# Substitutions in a nanobody designed against CcmA

The target was the bacterial cell shape determination protein CcmA.

Target sequence: MADMDTAGVIGRGLFIKGELHGEEDLIIEGRVEGEITLKKHLVIESTGIILADIQTENITIKGEMRGNMSATDKVAIHSEARVVGDIVAPRVVIEDGAKFKGHIEMRVKS

Starting nanobody, numbered sequentially along its chain: EVQLLESGGGLVQAGDSLRLSCAASGRTFSIKIMGWFRQAPGKEREFVAAIILFVGSPYYADSVKGRFTISRDNAKNTVYLQMNSLKPEDTAIYYCAARRRLGISRIRDLELYDYWGQGTQVTVSS

Predicted starting complex, target first:
Amino acid sequence: MADMDTAGVIGRGLFIKGELHGEEDLIIEGRVEGEITLKKHLVIESTGIILADIQTENITIKGEMRGNMSATDKVAIHSEARVVGDIVAPRVVIEDGAKFKGHIEMRVKS
Amino acid sequence: EVQLLESGGGLVQAGDSLRLSCAASGRTFSIKIMGWFRQAPGKEREFVAAIILFVGSPYYADSVKGRFTISRDNAKNTVYLQMNSLKPEDTAIYYCAARRRLGISRIRDLELYDYWGQGTQVTVSS
């Protein structure tokens, strides 16, 4: 698990349009459009709405995600999530009930 | 703005190898995928190879699979195309291209690439 004491939080009332870059965990409860590049864990809470391309180590999706994802470790799509886009990651976990539309490539490190 | 500069082209014999390089400069943090397209005389520009810079995943046209290898050096903002077992039909101008958006479904679509180099000639004689 990531160090939650250093996690950023984009709260429910925030709407950010642009490029987000960070070296720590990020929790999104609000709306983000554009691009997100992190080094660690991105968590999209059930209230979160992301229209962005995402690059990071780990992505956990409980809310709405539209865009393409590239992860160095894992993408986890929870049962309440709605996801549209392509995913490239070593591991992808889709819980029962999740809605996903797109292409998934689970690449093995070569 | 992003500028792409190709190098490494030349004249070689069938069966030889060449390595192409493409150095990106400018707002390089904005690009997500780099790749190579080629255009032979009288033909349309066609996809050769691409790589997702963040994760290093490569993609190839069927005609070059097994002979060409794309790689990247993110510290240098450079991608390479190692071309082995060259054939006369590989003769073309090779263009480096880059795009700001992720996505693998249309990674071969030249219309989605935002930046282009001026090209480098590769000529393979029999």

All structures and binding outcomes described here were predicted by computer, and none was measured.

## Candidate 1: L102T + G103S

When L102T + G103S was assessed, the binder was predicted to fall far short of the starting sequence, which remained the working design. Binder L102 had hydrogen-bonded through its backbone to target D53 and N68 and rested against both, as well as Q55, M69 and S70. Binder G103 had only grazed the target. The candidate could not be placed reliably, so either the loss of leucine's bulk or the loss of glycine's flexibility may have been responsible.

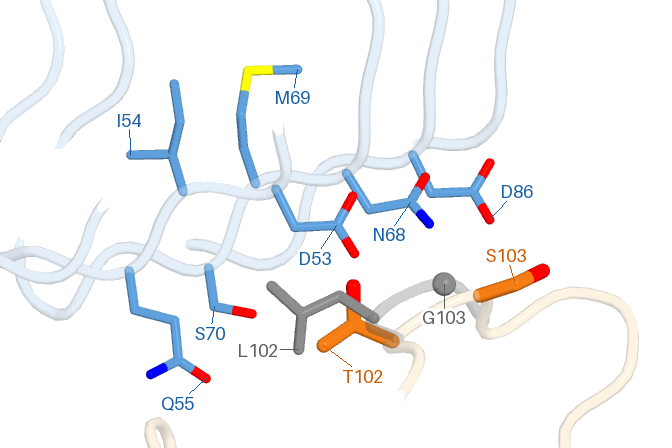
L102T + G103S near target D53, Q55, N68 and D86, with old side chains gray, new ones orange and target residues blue. These views use one predicted model apiece and draw its polar contacts as dashes; the discussion ignores those that don't recur across predictions.

## Candidate 2: F54H + S57E

The F54H + S57E variant and the working design were predicted to bind about equally, and neither substitution was kept. Histidine preserved the ring's contacts with target Q55, T56, S70 and T72 and added hydrogen bonds to S70. Glutamate formed a salt bridge with target R107 but approached the like-charged target E105, which lost its hydrogen bond to binder Y59. These gains and costs may have cancelled.

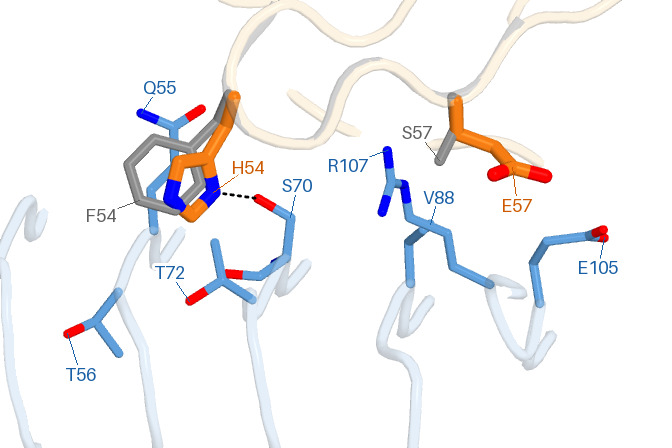
F54H + S57E with target Q55, S70, T72, E105 and R107.

## Candidate 3: I52V + F54M + S57N

The sequence containing I52V + F54M + S57N was predicted to bind far more loosely and was discarded. No dependable model of the complex emerged. Shortening binder I52, which had touched target V88, and replacing the rigid ring of binder F54 with a flexible chain could both have weakened packing, but their effects could not be separated from that of S57N.

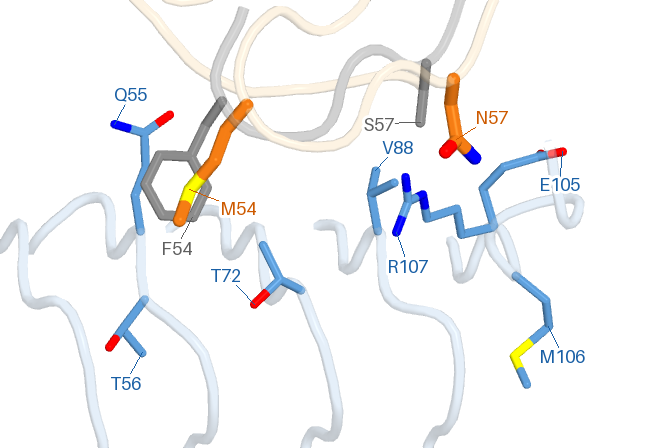
F54M + S57N with target Q55, T56, T72, V88 and R107.

## Candidate 4: V55I + Y59E + L102V

Judged against the working design, V55I + Y59E + L102V had a looser predicted hold and was set aside. Binder residue 55 moved from target S70 to V88, K109 and S110, while binder residue 59 exchanged a hydrogen bond with target E105 for a salt bridge with R107. The shorter binder V102 lost target Q55, M69 and S70, along with the hydrogen bond to D53. The new contacts apparently did not repay these losses.

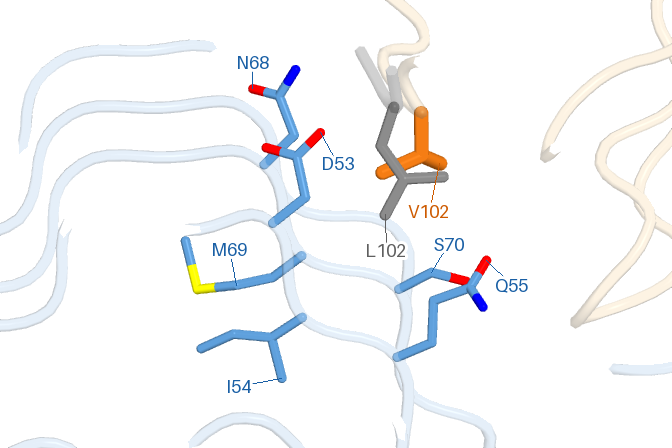
L102V with target D53, Q55, N68, M69 and S70.

## Candidate 5: S57V + S105R

The S57V + S105R change helped predicted binding, and this candidate became the working design. Binder V57 settled against target V88 and R107, which serine had scarcely reached. Binder R105 replaced serine's hydrogen bonds to target D86 with a salt bridge and leaned on target H103. Nearby, binder V55 gained target A71 and T72, although binder I104 lost its backbone hydrogen bond to D86. Added nonpolar contact and charge pairing were both plausible sources of the gain.

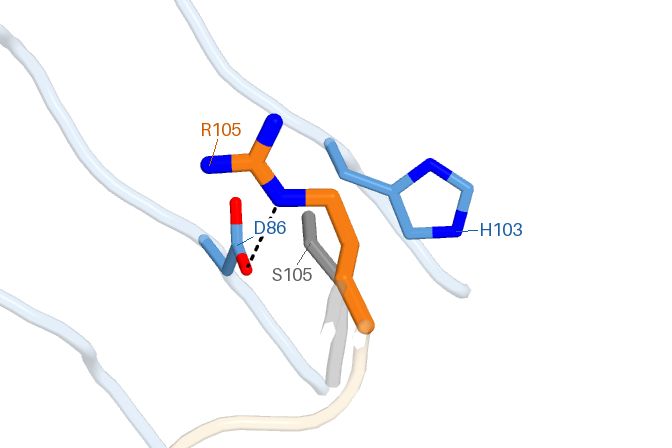
S105R with target D86 and H103.

## Candidate 6: R27D + K32P + R105V

On assessment, R27D + K32P + R105V underperformed the working design in the predictions and was dropped. Two salt bridges disappeared, one between binder K32 and target E35, the other between binder R105 and target D86. Valine still touched target H103, while binder residue 27 lost only a marginal contact with target E19. The result suggested that these acidic sites favored positively charged partners.

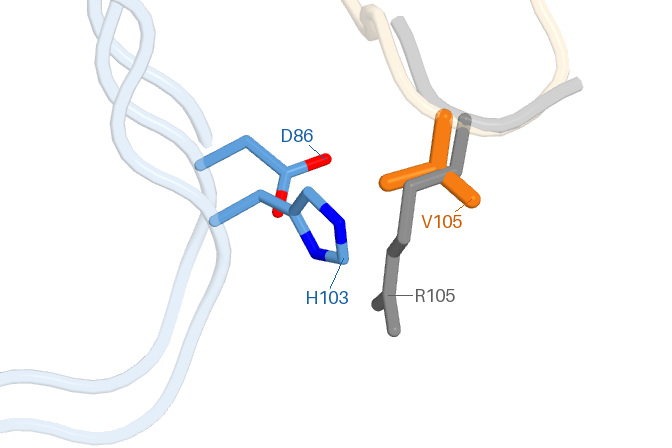
R105V with target D86 and H103.

## Candidate 7: V57E + L102I

Set beside the working design, the V57E + L102I variant was computed to bind much more weakly and was not retained. Glutamate again paired with target R107 while lying near the negative E105, and binder P58 lost its backbone hydrogen bond to R107. Isoleucine kept the packing against target D53, N68 and M69 but lacked leucine's two backbone hydrogen bonds. This comparison alone could not apportion the loss.

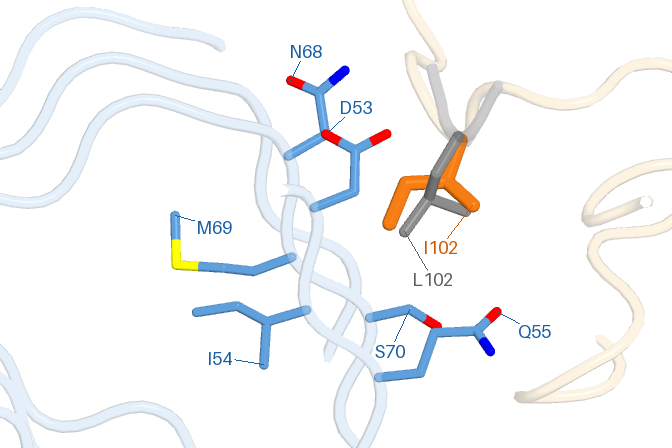
L102I with target D53, N68 and M69.

## Candidate 8: V55Q + V57T

The sequence containing V55Q + V57T bound more loosely in the model, so both valines stayed. Binder V55 had fitted against target S70, A71 and T72, whereas glutamine hydrogen-bonded to S70 and touched V88. Binder T57 kept target R107 but lost V88. A new hydrogen bond seemed poor compensation for the fit of two compact nonpolar side chains.

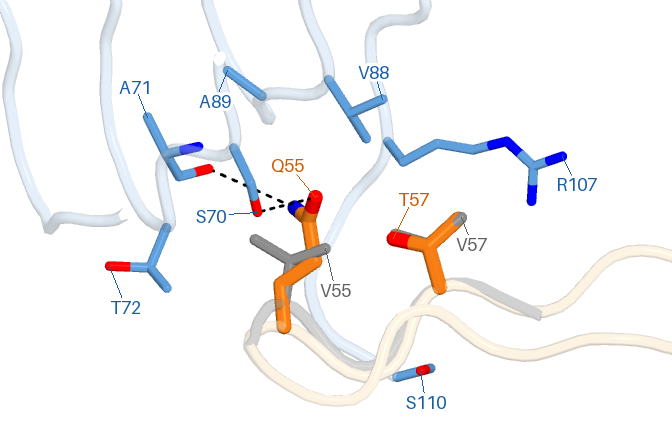
V55Q + V57T with target S70, A71, T72, V88 and R107.

## Candidate 9: V57T + G103R

Compared with the working design, V57T + G103R had a looser computed hold and was not adopted. This time binder T57 kept target V88 and lost R107, again covering only half of valine's site. Binder R103, like glycine, merely brushed target N68, and binder I104 lost contact with target E105. Either the threonine or a less pliable CDR3 loop could have accounted for the decline.

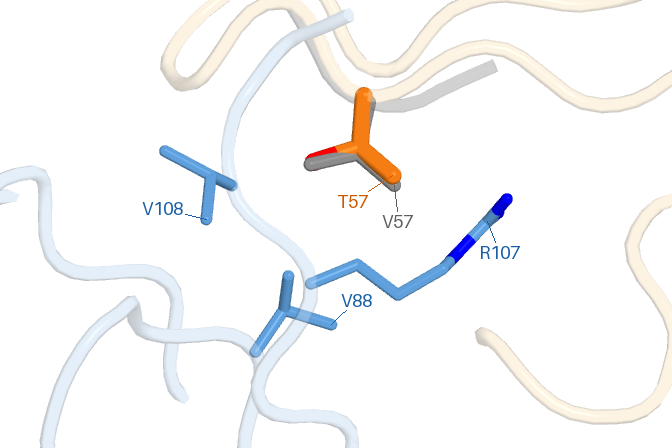
V57T with target V88, R107 and V108.

## Candidate 10: F29L + I52L + L102I

The F29L + I52L + L102I change was roughly neutral for predicted binding, and the working design stood. Binder residue 29 lost target E19, while binder L52 still touched target V88. Binder I102 again lacked the backbone hydrogen bonds, but extended its packing to target Q55. Its tolerance here pointed toward V57E as the main liability in candidate 7, although the accompanying substitutions left that uncertain.

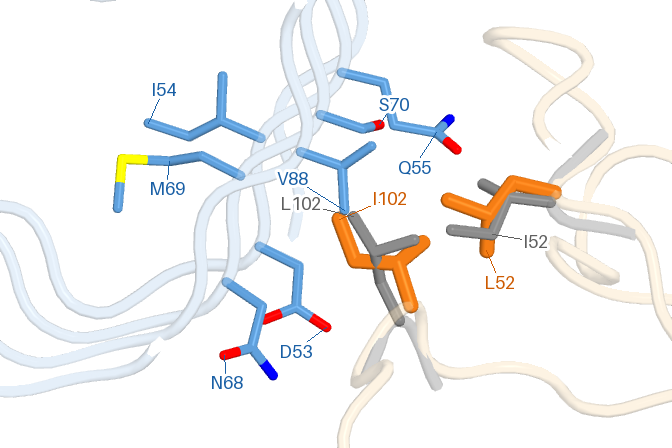
L102I + I52L with target D53, Q55, N68, M69 and V88.

## Candidate 11: F29R + I104F

When F29R + I104F was assessed, the binder was predicted to outperform the working design and took its place. Binder R29 lay against target H21, whereas phenylalanine had touched E19. Binder F104 met the same target residues as isoleucine, namely D86, V88, H103 and E105, and binder I52 drew away from V88. Arginine's flat guanidinium group can pack well against a histidine ring, but neither substitution could be credited alone.

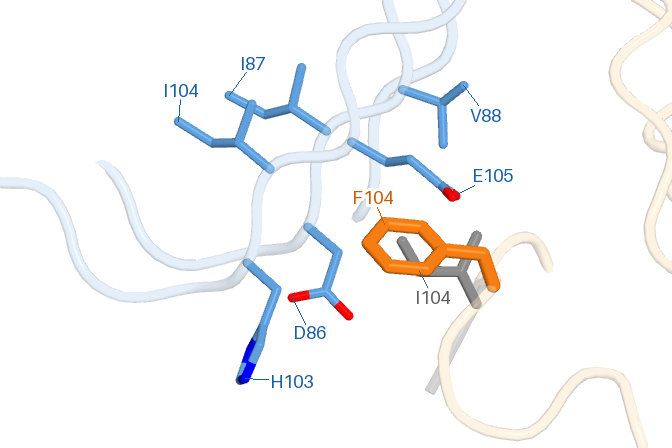
I104F with target D86, V88, H103 and E105.

## Candidate 12: V55N + P58G + R105I

Relative to the working design, the V55N + P58G + R105I variant was expected to bind more weakly and was rejected. Asparagine traded valine's packing for a hydrogen bond to target S70. Isoleucine stayed against target H103 but could reproduce neither arginine's hydrogen bond there nor its salt bridge with D86. New backbone hydrogen bonds from binder G56 and G58 to target S110 were apparently insufficient.

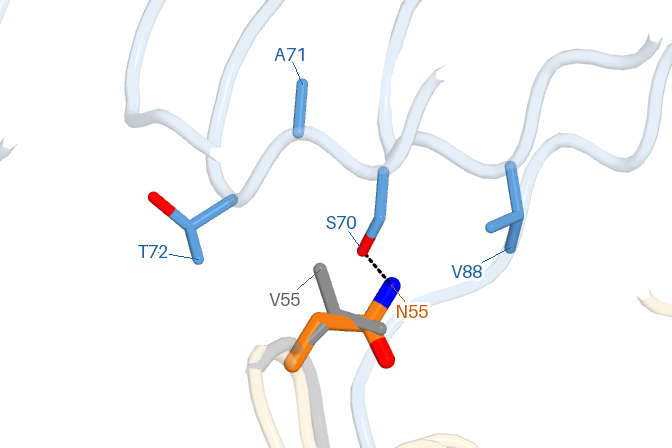
V55N with target S70, A71, T72 and V88.

## Candidate 13: R99L + F104I + L110E

The sequence containing R99L + F104I + L110E was predicted to bind more tightly and became the working design. The restored binder I104 lay along target D86, I87 and V88, giving up H103 and E105, while binder R105 added packing against D86. Binder positions 99 and 110 had no persistent target contact before or after. They may have influenced the shape of CDR3, so the result did not establish isoleucine as superior to phenylalanine.

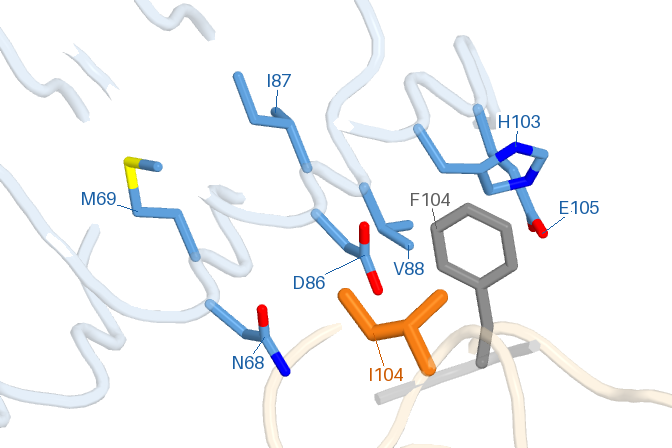
F104I with target D86, I87, V88, H103 and E105.

## Candidate 14: R29F + V57S

Judged against the working design, R29F + V57S had a looser modelled hold, and neither reversion was kept. Binder F29 only skimmed target E19 and H21, and binder S57 barely reached target V88 and R107. Two contacts acquired earlier thus faded together, supporting the inference that at least one of them mattered.

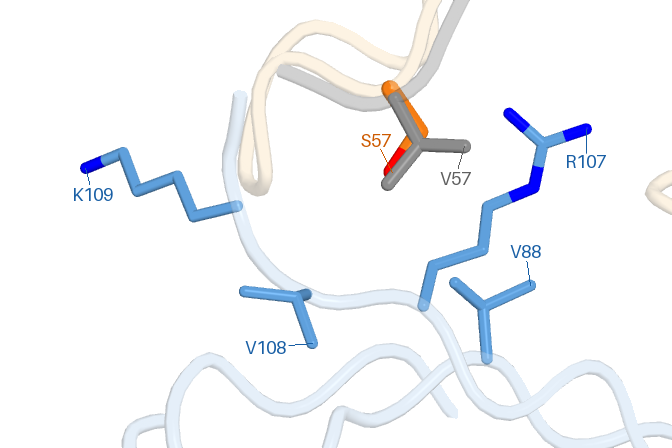
V57S with target V88, R107, V108 and K109.

## Candidate 15: F54R + Y59R

The F54R + Y59R change severely hurt predicted binding and was discarded. Binder F54 had covered target T37, Q55, T56 and T72, and binder Y59 had both touched and hydrogen-bonded to target E105. The variant had no trustworthy placement, leaving the arginines' contacts unknown. Flexible, charged side chains probably could not replace one or both rings, even with a glutamate nearby.

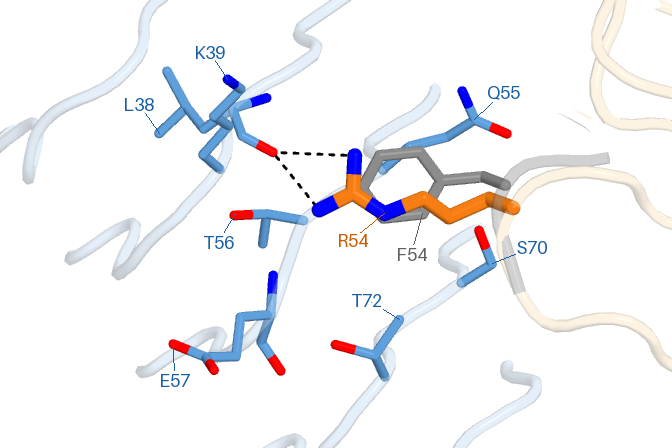
F54R with target K39, Q55, T56, S70 and T72.

## Candidate 16: I52G + V57E + R105H

On assessment, I52G + V57E + R105H fell far below the working design in predicted binding and went no further. This complex also could not be modelled with confidence. Glycine removed a side chain that may have supported CDR2, glutamate replaced the valine lying against target V88, and histidine, usually uncharged, was unlikely to sustain the salt bridge with target D86. Any of these could have contributed.

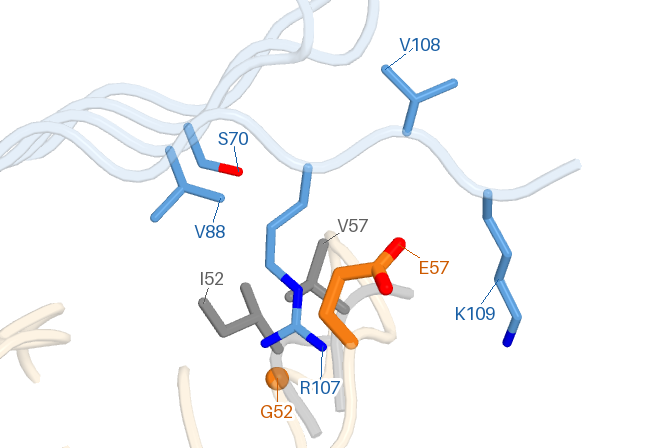
V57E + I52G with target S70, V88 and R107.

## Candidate 17: L112E + D114N

Set beside the working design, the L112E + D114N variant was predicted to bind more weakly and was not retained. Neither binder position made lasting contact with the target in either sequence, so the contacts offered no explanation. An indirect effect on CDR3 conformation was possible.

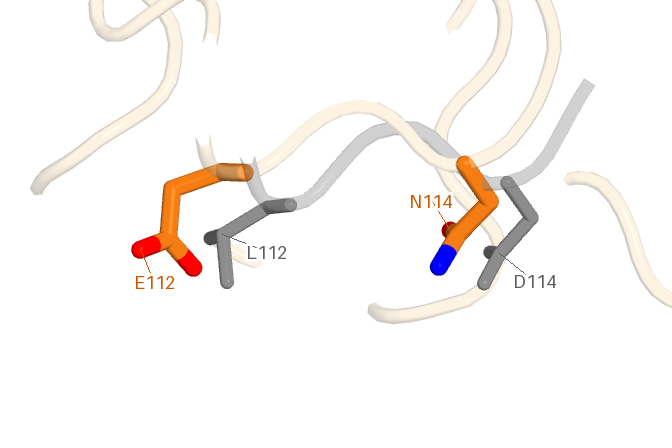
L112E + D114N, with no target residue close enough to be drawn.

## Candidate 18: R29S + V55T + V57I

The sequence containing R29S + V55T + V57I bound more loosely in the prediction and was set aside. Binder T55 and I57 preserved the valines' contacts, and threonine added a hydrogen bond to target S70. Binder S29, however, lost target H21. Elsewhere some packing was gained, but binder K32 and F54 lost contact with target Q55 and T72, respectively, and binder L102 lost its hydrogen bond to target D53. The cost may have lain at H21 or in these scattered shifts.

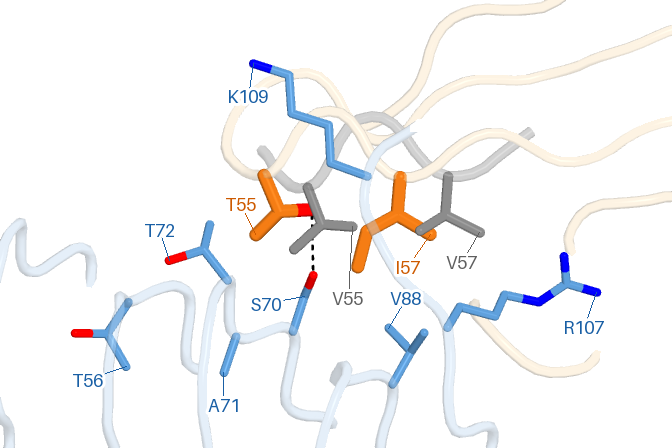
V55T + V57I with target S70, A71, T72, V88 and R107.

## Candidate 19: F54Y + Y59F

Compared with the working design, F54Y + Y59F had a looser predicted hold and was not adopted. Binder Y54 kept the ring's packing and added a hydrogen bond to the backbone of target L38. Binder F59 still touched target E105 but lacked the hydroxyl that had bonded to it, and binder R29 lost target H21. A hydroxyl seemed more useful at position 59 than at 54, though neither substitution was tested alone.

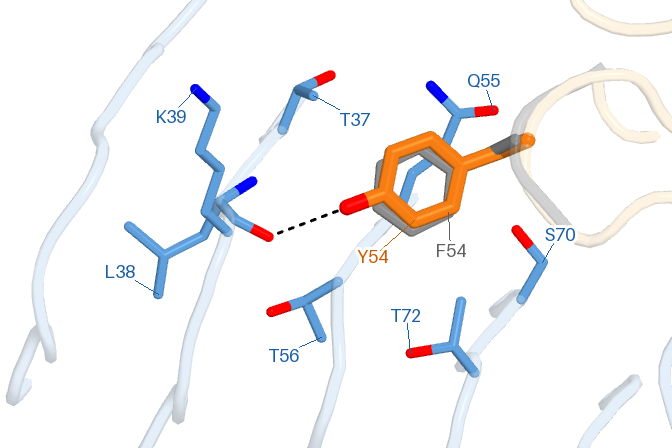
F54Y with target T37, L38, Q55, T56 and T72.

## The resulting design

The best design was candidate 13, predicted to bind far better than the starting nanobody and with a confidently modelled interface. It carried F29R + S57V + R99L + S105R + L110E, position 104 having returned to isoleucine.

Final sequence: EVQLLESGGGLVQAGDSLRLSCAASGRTRSIKIMGWFRQAPGKEREFVAAIILFVGVPYYADSVKGRFTISRDNAKNTVYLQMNSLKPEDTAIYYCAALRRLGIRRIRDEELYDYWGQGTQVTVSS

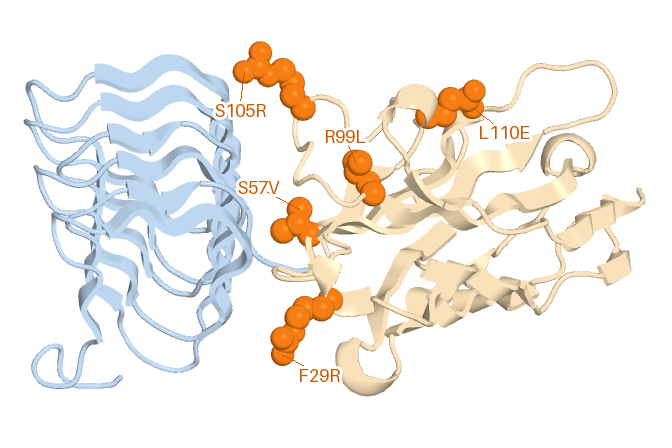
The whole final complex, with the target pale blue, the binder pale orange and side chains that differ from the start as orange spheres.

## What the predictions favored against CcmA

The predictions favored nonpolar side chains laid across the target's strands, supported by matched charges. In the binder's CDR2, this meant a ring at 54 against target Q55, T56 and T72, valine at 55 against S70, A71 and T72, valine at 57 against V88 and R107, and tyrosine at 59 to hydrogen-bond with E105. In CDR3, it meant a large aliphatic residue at 102 against target D53, N68 and M69, glycine at binder position 103, and isoleucine or phenylalanine at 104 over target D86 and V88. Binder K32, R101 and R105 supplied positive partners for target E35, D53 and D86, respectively, while binder R29 rested against target H21.

The predictions disfavored candidates that shortened binder residue 102, removed arginine from 105, replaced the rings at 54 and 59 with arginines, or exchanged the valines at 55 and 57 for polar residues, even when new hydrogen bonds formed. Glutamate at 57 was a doubtful choice because reaching target R107 also brought it near E105. CDR3 positions outside the interface could not be assumed harmless. Since every candidate combined substitutions, these preferences remained inferences, best supported where the same pattern recurred.